Side-chain replacements in a minibinder against MutT

The target is the DNA mismatch repair protein MutT from Bacillaceae: MSNWKGAAAICINENNELLMVAQEKPNHPELWSVPSGGLEGGETFEECCVREVLEETGYEVEILGQVHEYDTVTYGVDVHIKYFAVQLVGGEKKLQDPDNLIVDVAWKPVAKMDDLFMLFEEERKILLRYIEDGVLKVN

The starting minibinder is: MEDAKEIIERFKEEMEEIFKKAAEEFLAKGGSVSDFFKLADKRFDGYYSFIVLLRKIEKNGGEFDREEFEELQEHLDEVEEEAEEIVEEAQQ

In silico complex, binder last:
Amino acid sequence: MSNWKGAAAICINENNELLMVAQEKPNHPELWSVPSGGLEGGETFEECCVREVLEETGYEVEILGQVHEYDTVTYGVDVHIKYFAVQLVGGEKKLQDPDNLIVDVAWKPVAKMDDLFMLFEEERKILLRYIEDGVLKVN
Amino acid sequence: MEDAKEIIERFKEEMEEIFKKAAEEFLAKGGSVSDFFKLADKRFDGYYSFIVLLRKIEKNGGEFDREEFEELQEHLDEVEEEAEEIVEEAQQ
Repeated sequence: MSNWKGAAAICINENNELLMVAQEKPNHPELWSVPSGGLEGGETFEECCVREVLEETGYEVEILGQVHEYDTVTYGVDVHIKYFAVQLVGGEKKLQDPDNLIVDVAWKPVAKMDDLFMLFEEERKILLRYIEDGVLKVN
Repeated sequence: MEDAKEIIERFKEEMEEIFKKAAEEFLAKGGSVSDFFKLADKRFDGYYSFIVLLRKIEKNGGEFDREEFEELQEHLDEVEEEAEEIVEEAQQ
């Protein structure tokens, strides 16, 4: 049985803002997450991470290192996901999600993470932990 | 009579059962995990509405009225219908 395998990117800019994407439904404000998606075509988790950032946001990034991974169940499916710290190296904001799920791309102040409506609440804990560790040391 | 917290937990469990059943059926029909995940992300509008309402209730101390209860049930019913549609698309 195949698990869904995915990669997610944590990109913090010089203004202490996190790169995030949003899904929107007609009767509610956006739900936010970091750029992420599933492995395709035999790619590595790192290759997936870079590709998903480009596809969902238009930005080009390079991998700094893996900061977290876990197994969970999403939509009734076993999921294995890795989180990478990444560095912005190029590109420009471009809303071009091939699956038409992403309605916004924005840099969100890390200081206001508690106020965001998150698509996945477990992701909030991961992001806050990384932000806290990133101030003191890189893991 | 169940208290509000027990009722909310039952709604969450029913939602998880719908997802699990749909995923199992989709895979049993030869669909891929990747395809199921993409369809679920795109098609579960009821789930989106459900989690939004659920978080509003939890933010308000877990209290809800009859209208909110009925809305939770309506969203759960919508997800069940959406799941059936996704399962029908297996191998397309």

All structures and binding effects here are computed, not measured, and may be mistaken.

We begin with the starting design as the reference. The first mutant is Y47F, in the binder's third helix, where Tyr47 rests against the target's Tyr75. Predicted affinity decreases, and no reliable pose emerges. Only a hydroxyl has been removed, so it may matter, although the contacts do not show how.

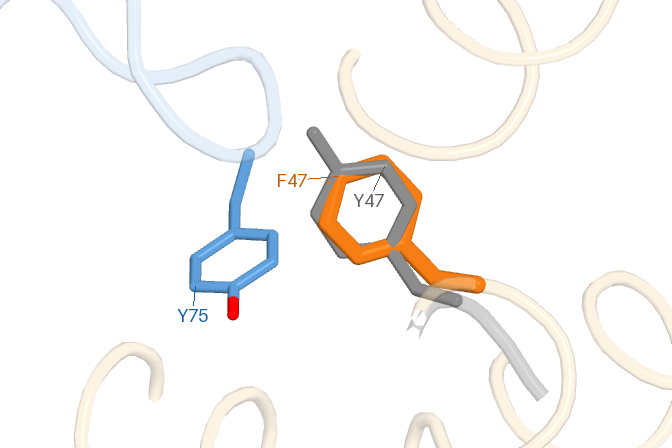
Y47F beside target Tyr75, with the old side chain in gray, the new one in orange and the target in blue. Throughout, dashed lines are the polar contacts of just the one model drawn; a bond that most other predictions lack is treated as absent in the text.

Next come A40L and Y48R together. Ala40, in the second helix, touches the target's Tyr75. Tyr48, in the third, hydrogen-bonds to the target backbone at Gln23, Lys25 and Pro29, and lies against Glu24, Lys25, His28 and Leu31. The pair is predicted to impair binding severely, leaving the pose uncertain. Leucine may crowd Tyr75, or arginine may be a poor substitute for the ring; we cannot separate the two.

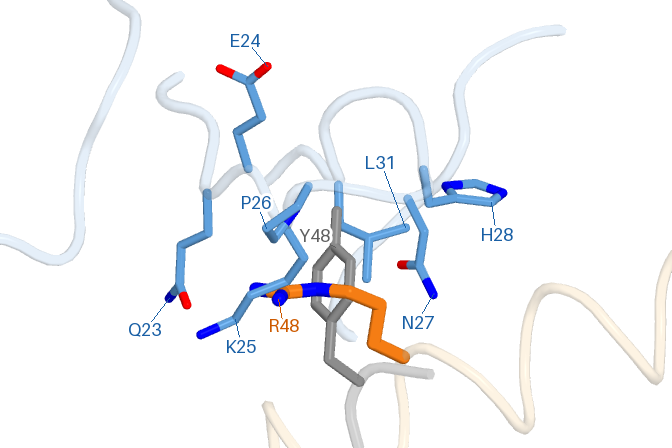
Y48R overlaid on the reference pose, with target residues Gln23 through His28 and Leu31.

F19E changes a first-helix phenylalanine that also leans on the target's Tyr75. This mutant underperforms badly in silico and has no dependable pose. A negative charge beside that aromatic ring is a plausible cause.

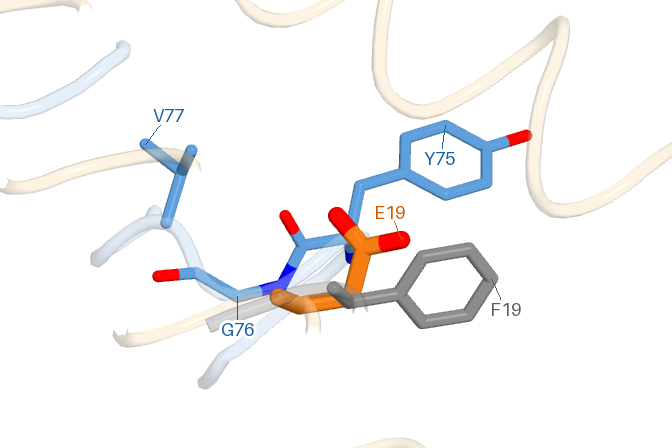
F19E overlaid on the reference pose, near target Tyr75, Gly76 and Val77.

With K38R we return to the second helix, where Lys38 only grazes the target's Glu40 and Asp99. The replacement is predicted to be harmful, and the binder's placement becomes unclear. The charge is preserved, and such faint contacts offer no explanation.

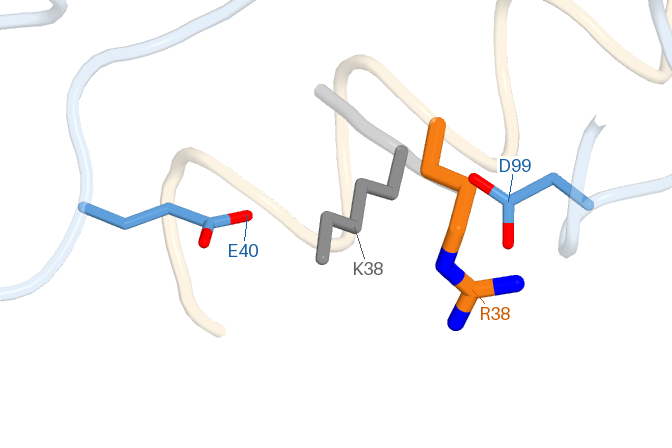
K38R with target Glu40 and Asp99.

In the same helix, V33A shortens a valine that sits against the target's Ser2 and Trp4. Predicted affinity decreases, without a trustworthy pose. Alanine probably covers too little of the tryptophan's nonpolar surface.

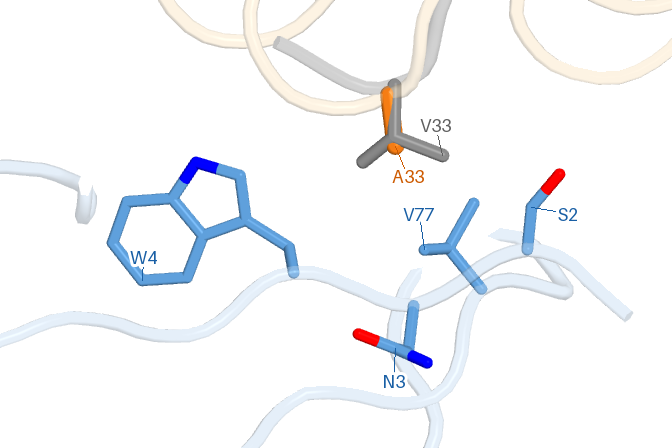
V33A with target Ser2, Asn3, Trp4 and Val77.

Now consider D41K. Asp41, in the second helix, hydrogen-bonds to the target's Tyr75 and touches both that residue and Leu101. Lysine is predicted to diminish binding, and the complex is poorly defined. It may forfeit the hydrogen bond without supplying a useful alternative.

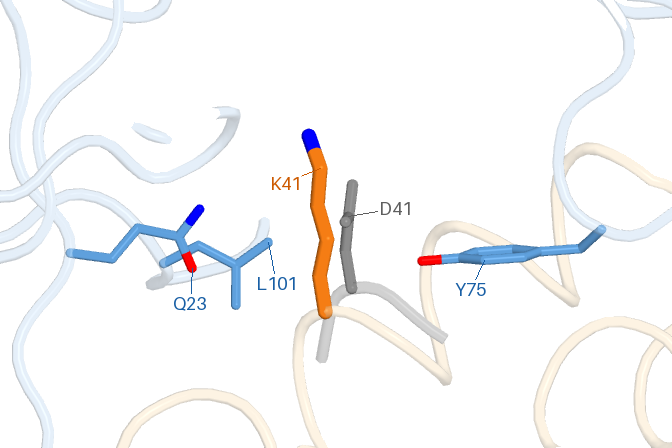
D41K with target Gln23, Tyr75 and Leu101.

F37G removes a second-helix ring that contacts the target's Trp4, Thr74, Tyr75 and Val79. Predicted affinity decreases sharply, and no convincing pose remains. Glycine presumably leaves this largely hydrophobic patch uncovered, and its flexibility could also weaken the helix.

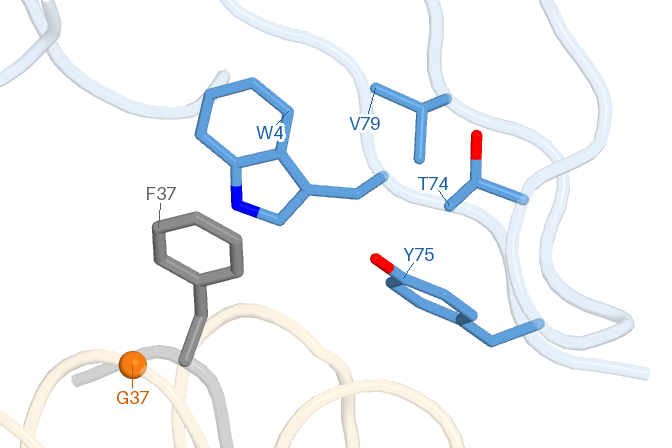
F37G with target Trp4, Thr74, Tyr75 and Val79.

Another mutant combines A40Y and S49L. Ala40 adjoins the target's Tyr75, while Ser49, in the third helix, has no lasting contact with the target. Together they are predicted to be very harmful, and the pose is unresolved. Crowding at position 40 is a reasonable suspicion, but Leu49 could contribute.

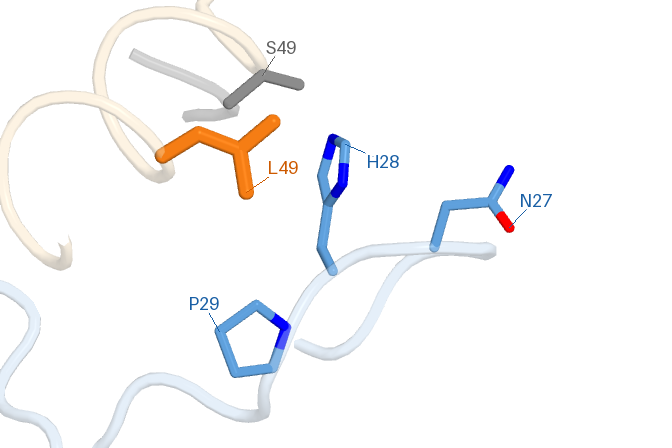
S49L near target Asn27, His28 and Pro29.

F19Q puts a neutral amide in place of the phenylalanine lying on the target's Tyr75. It is predicted to boost binding greatly and becomes the reference. Gln19 still touches Tyr75, while other contacts shift. The binder's Phe37 reaches target Val77, and Tyr48 reaches target Leu119 but loses its hydrogen bonds to the backbone of Gln23 and Pro29. The binder's Asp41 stops packing against Tyr75 and bonds through its backbone to target Lys25. Perhaps a slimmer side chain lets the binder settle better, provided it lacks glutamate's charge.

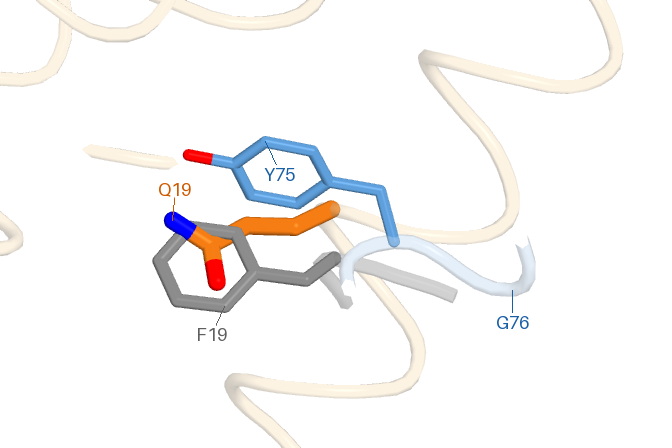
F19Q with target Tyr75 and Gly76.

On this background, D41I replaces the aspartate whose backbone bonds to the target's Lys25. The mutant is predicted to impair binding heavily and yields no reliable pose. Isoleucine keeps the backbone groups, so the cause may be its branched, nonpolar shape at a site that prefers a polar tip.

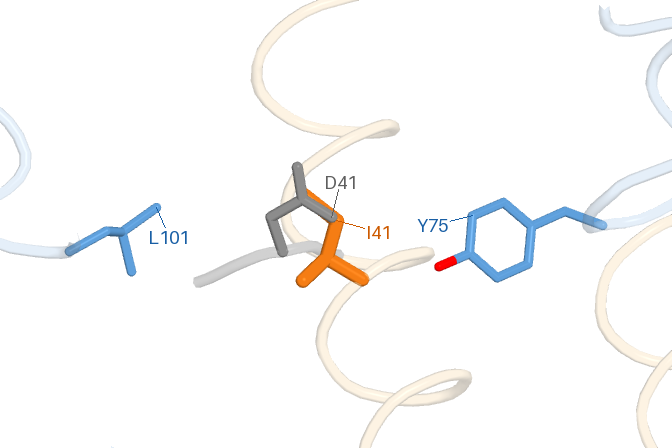
D41I overlaid on the reference pose, with target Tyr75 and Leu101.

Now we pair F37M with D41R. Phe37 covers the target's Trp4, Thr74, Tyr75, Val77 and Val79, and Asp41 has its backbone bond to Lys25. The double mutant outperforms the reference in silico and takes its place. Met37 keeps the ring's partners except Val79. Arg41 gives up the Lys25 bond, hydrogen-bonds to target Gln23 and lies along Tyr75 and Leu101.

The third helix adjusts too. Tyr48 trades target Lys25 for Leu31, Val52 trades His28 for Phe117, and Arg55 moves its hydrogen bond from the backbone of Met118 to that of Asp114. Flexible methionine may preserve the hydrophobic cover while arginine combines packing with a far-reaching polar group, but neither can be credited alone. Given the earlier lysine result, positive charge by itself seems an unlikely explanation.

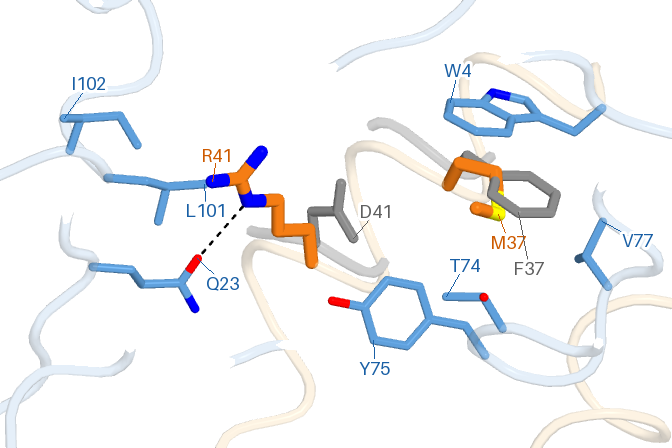
F37M and D41R with target Trp4, Gln23, Thr74, Tyr75, Val77, Leu101 and Ile102.

Y48Q and K56M both alter the third helix. Tyr48 now contacts the target's His28, Leu31, Tyr75 and Leu119 and hydrogen-bonds to Tyr75, while Lys56 rests on Phe117. Predicted affinity decreases steeply, and the pose is in doubt. Losing the well-connected ring seems the likelier cause, though position 48 is again changed alongside another.

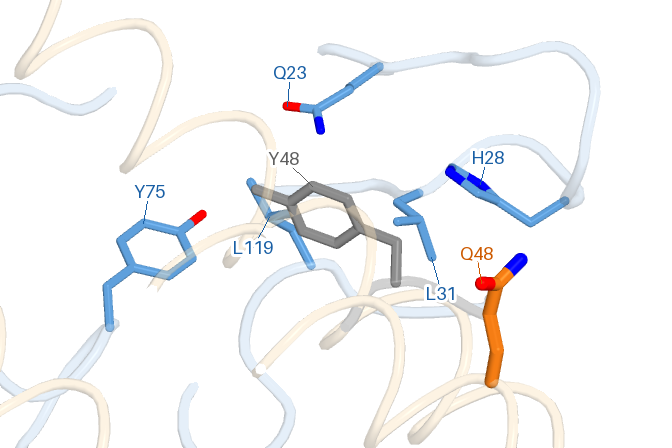
Y48Q overlaid on the reference pose, with target Gln23, His28, Leu31, Tyr75 and Leu119.

K21L and N60R change residues in the first and third helices, neither in steady contact with the target. The pair is predicted to be harmless but no real help, so the reference stays. The new side chains also fail to engage the target, which probably explains the indifference.

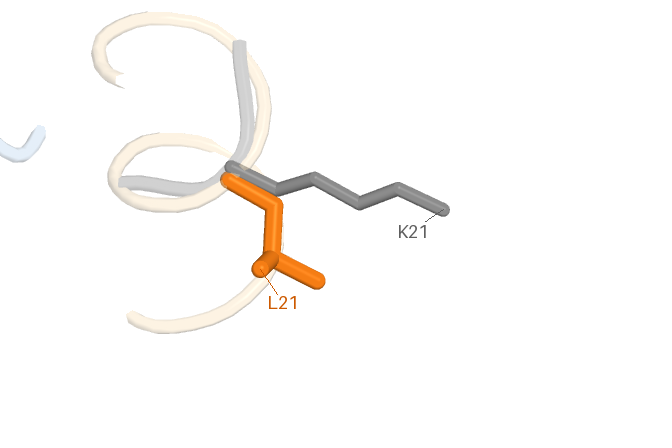
K21L, with no target residue near enough to draw.

Q19E turns the amide beside the target's Tyr75 into a carboxylate. This is predicted to diminish binding. Glu19 still touches Tyr75, and the binder's Arg41 gains backbone bonds to target Gln23 and Lys25. However, Tyr48 exchanges target His28 for Lys25, Val52 leaves Pro29, and Arg55 loses its bond to the Asp114 backbone. Because glutamate and glutamine have nearly the same shape, charge is the likely problem, in agreement with F19E.

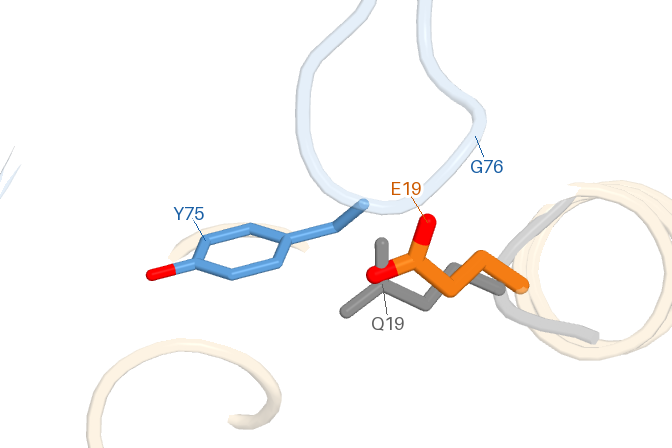
Q19E with target Tyr75 and Gly76.

A40V adds two methyl groups to the alanine facing the target's Tyr75. The mutant underperforms by a wide margin in silico. Val40 still meets Tyr75, but the binder's Phe36 and Phe44 no longer do. Arg55 also loses its bond to the target's Asp114 backbone, and fresh contacts with target Lys25, His28 and Glu121 evidently do not compensate. Valine seems to push the tyrosine away from its other partners, which would also fit the mutants carrying leucine or tyrosine here.

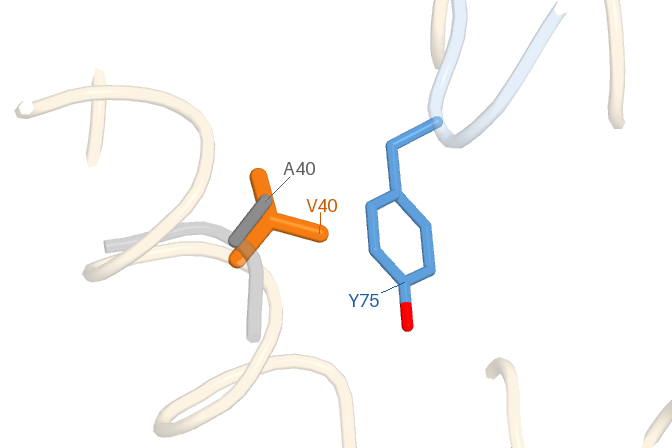
A40V with target Tyr75.

Next, L27K is combined with S49A. Leu27, in the first helix, makes no persistent contact with the target, and Ser49 just brushes its Asn27 and His28. The combination is predicted to be highly harmful, with no credible pose. The interface contacts do not account for this. Leu27 might support the binder's own fold, but that is conjecture.

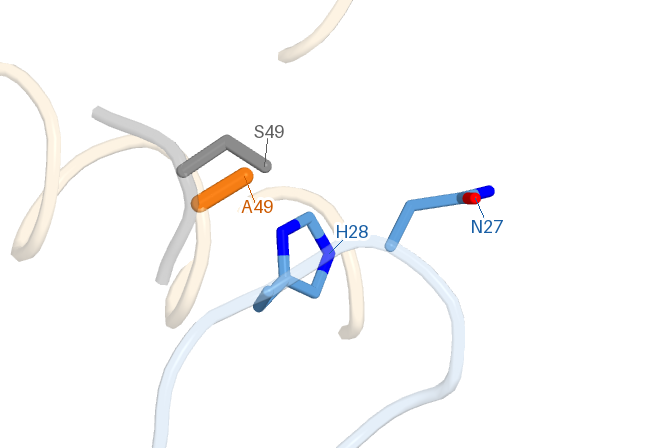
S49A near target Asn27 and His28.

E16K reverses the charge of a first-helix glutamate that touches the target's Val73. Predicted affinity is essentially unchanged, and the reference is kept. Lys16 has no stable partner on the target, suggesting that the Val73 contact contributes little.

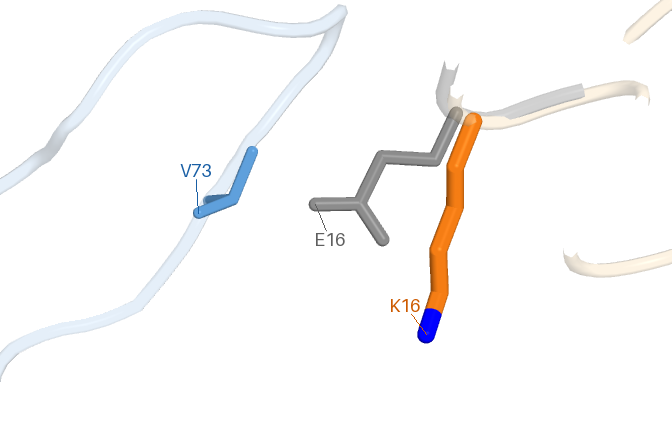
E16K near target Val73.

The best design overall carries F19Q, F37M and D41R. It has a confidently modelled interface and far outperforms the starting binder in silico.

Its sequence is: MEDAKEIIERFKEEMEEIQKKAAEEFLAKGGSVSDFMKLARKRFDGYYSFIVLLRKIEKNGGEFDREEFEELQEHLDEVEEEAEEIVEEAQQ

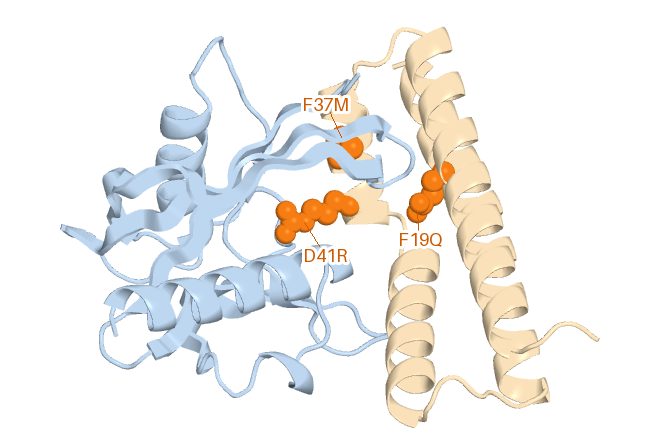
The final complex, with the target in pale blue, the binder in pale orange and the side chains that differ from the start as orange spheres.

So what does this target want? The predictions favor a close fit around its Tyr75, which is surrounded by the binder's Gln19, Phe36, Met37, Ala40, Arg41, Phe44, Tyr47 and Tyr48. Position 19 does best with neutral glutamine, position 40 with small alanine and position 47 with tyrosine. Positions 33 and 37 appear to need enough hydrophobic bulk to cover the target's Trp4 and Val77. Arginine at 41, reaching target Gln23, is favored in combination with Met37, and Tyr48 is worth keeping as a bridge from Tyr75 to His28, Leu31 and Leu119.

Farther out, the model shows salt bridges from the binder's Asp45 to target Lys25, from Arg55 to Asp114 and Glu121, and from Lys59 to Asp114, though no mutant tests them directly. The predictions argue against negative charge at 19, added bulk at 40, stripping down 33 or 37, and lysine or isoleucine at 41. They also caution against assuming that a residue with little target contact, such as the binder's Lys38, is free to change.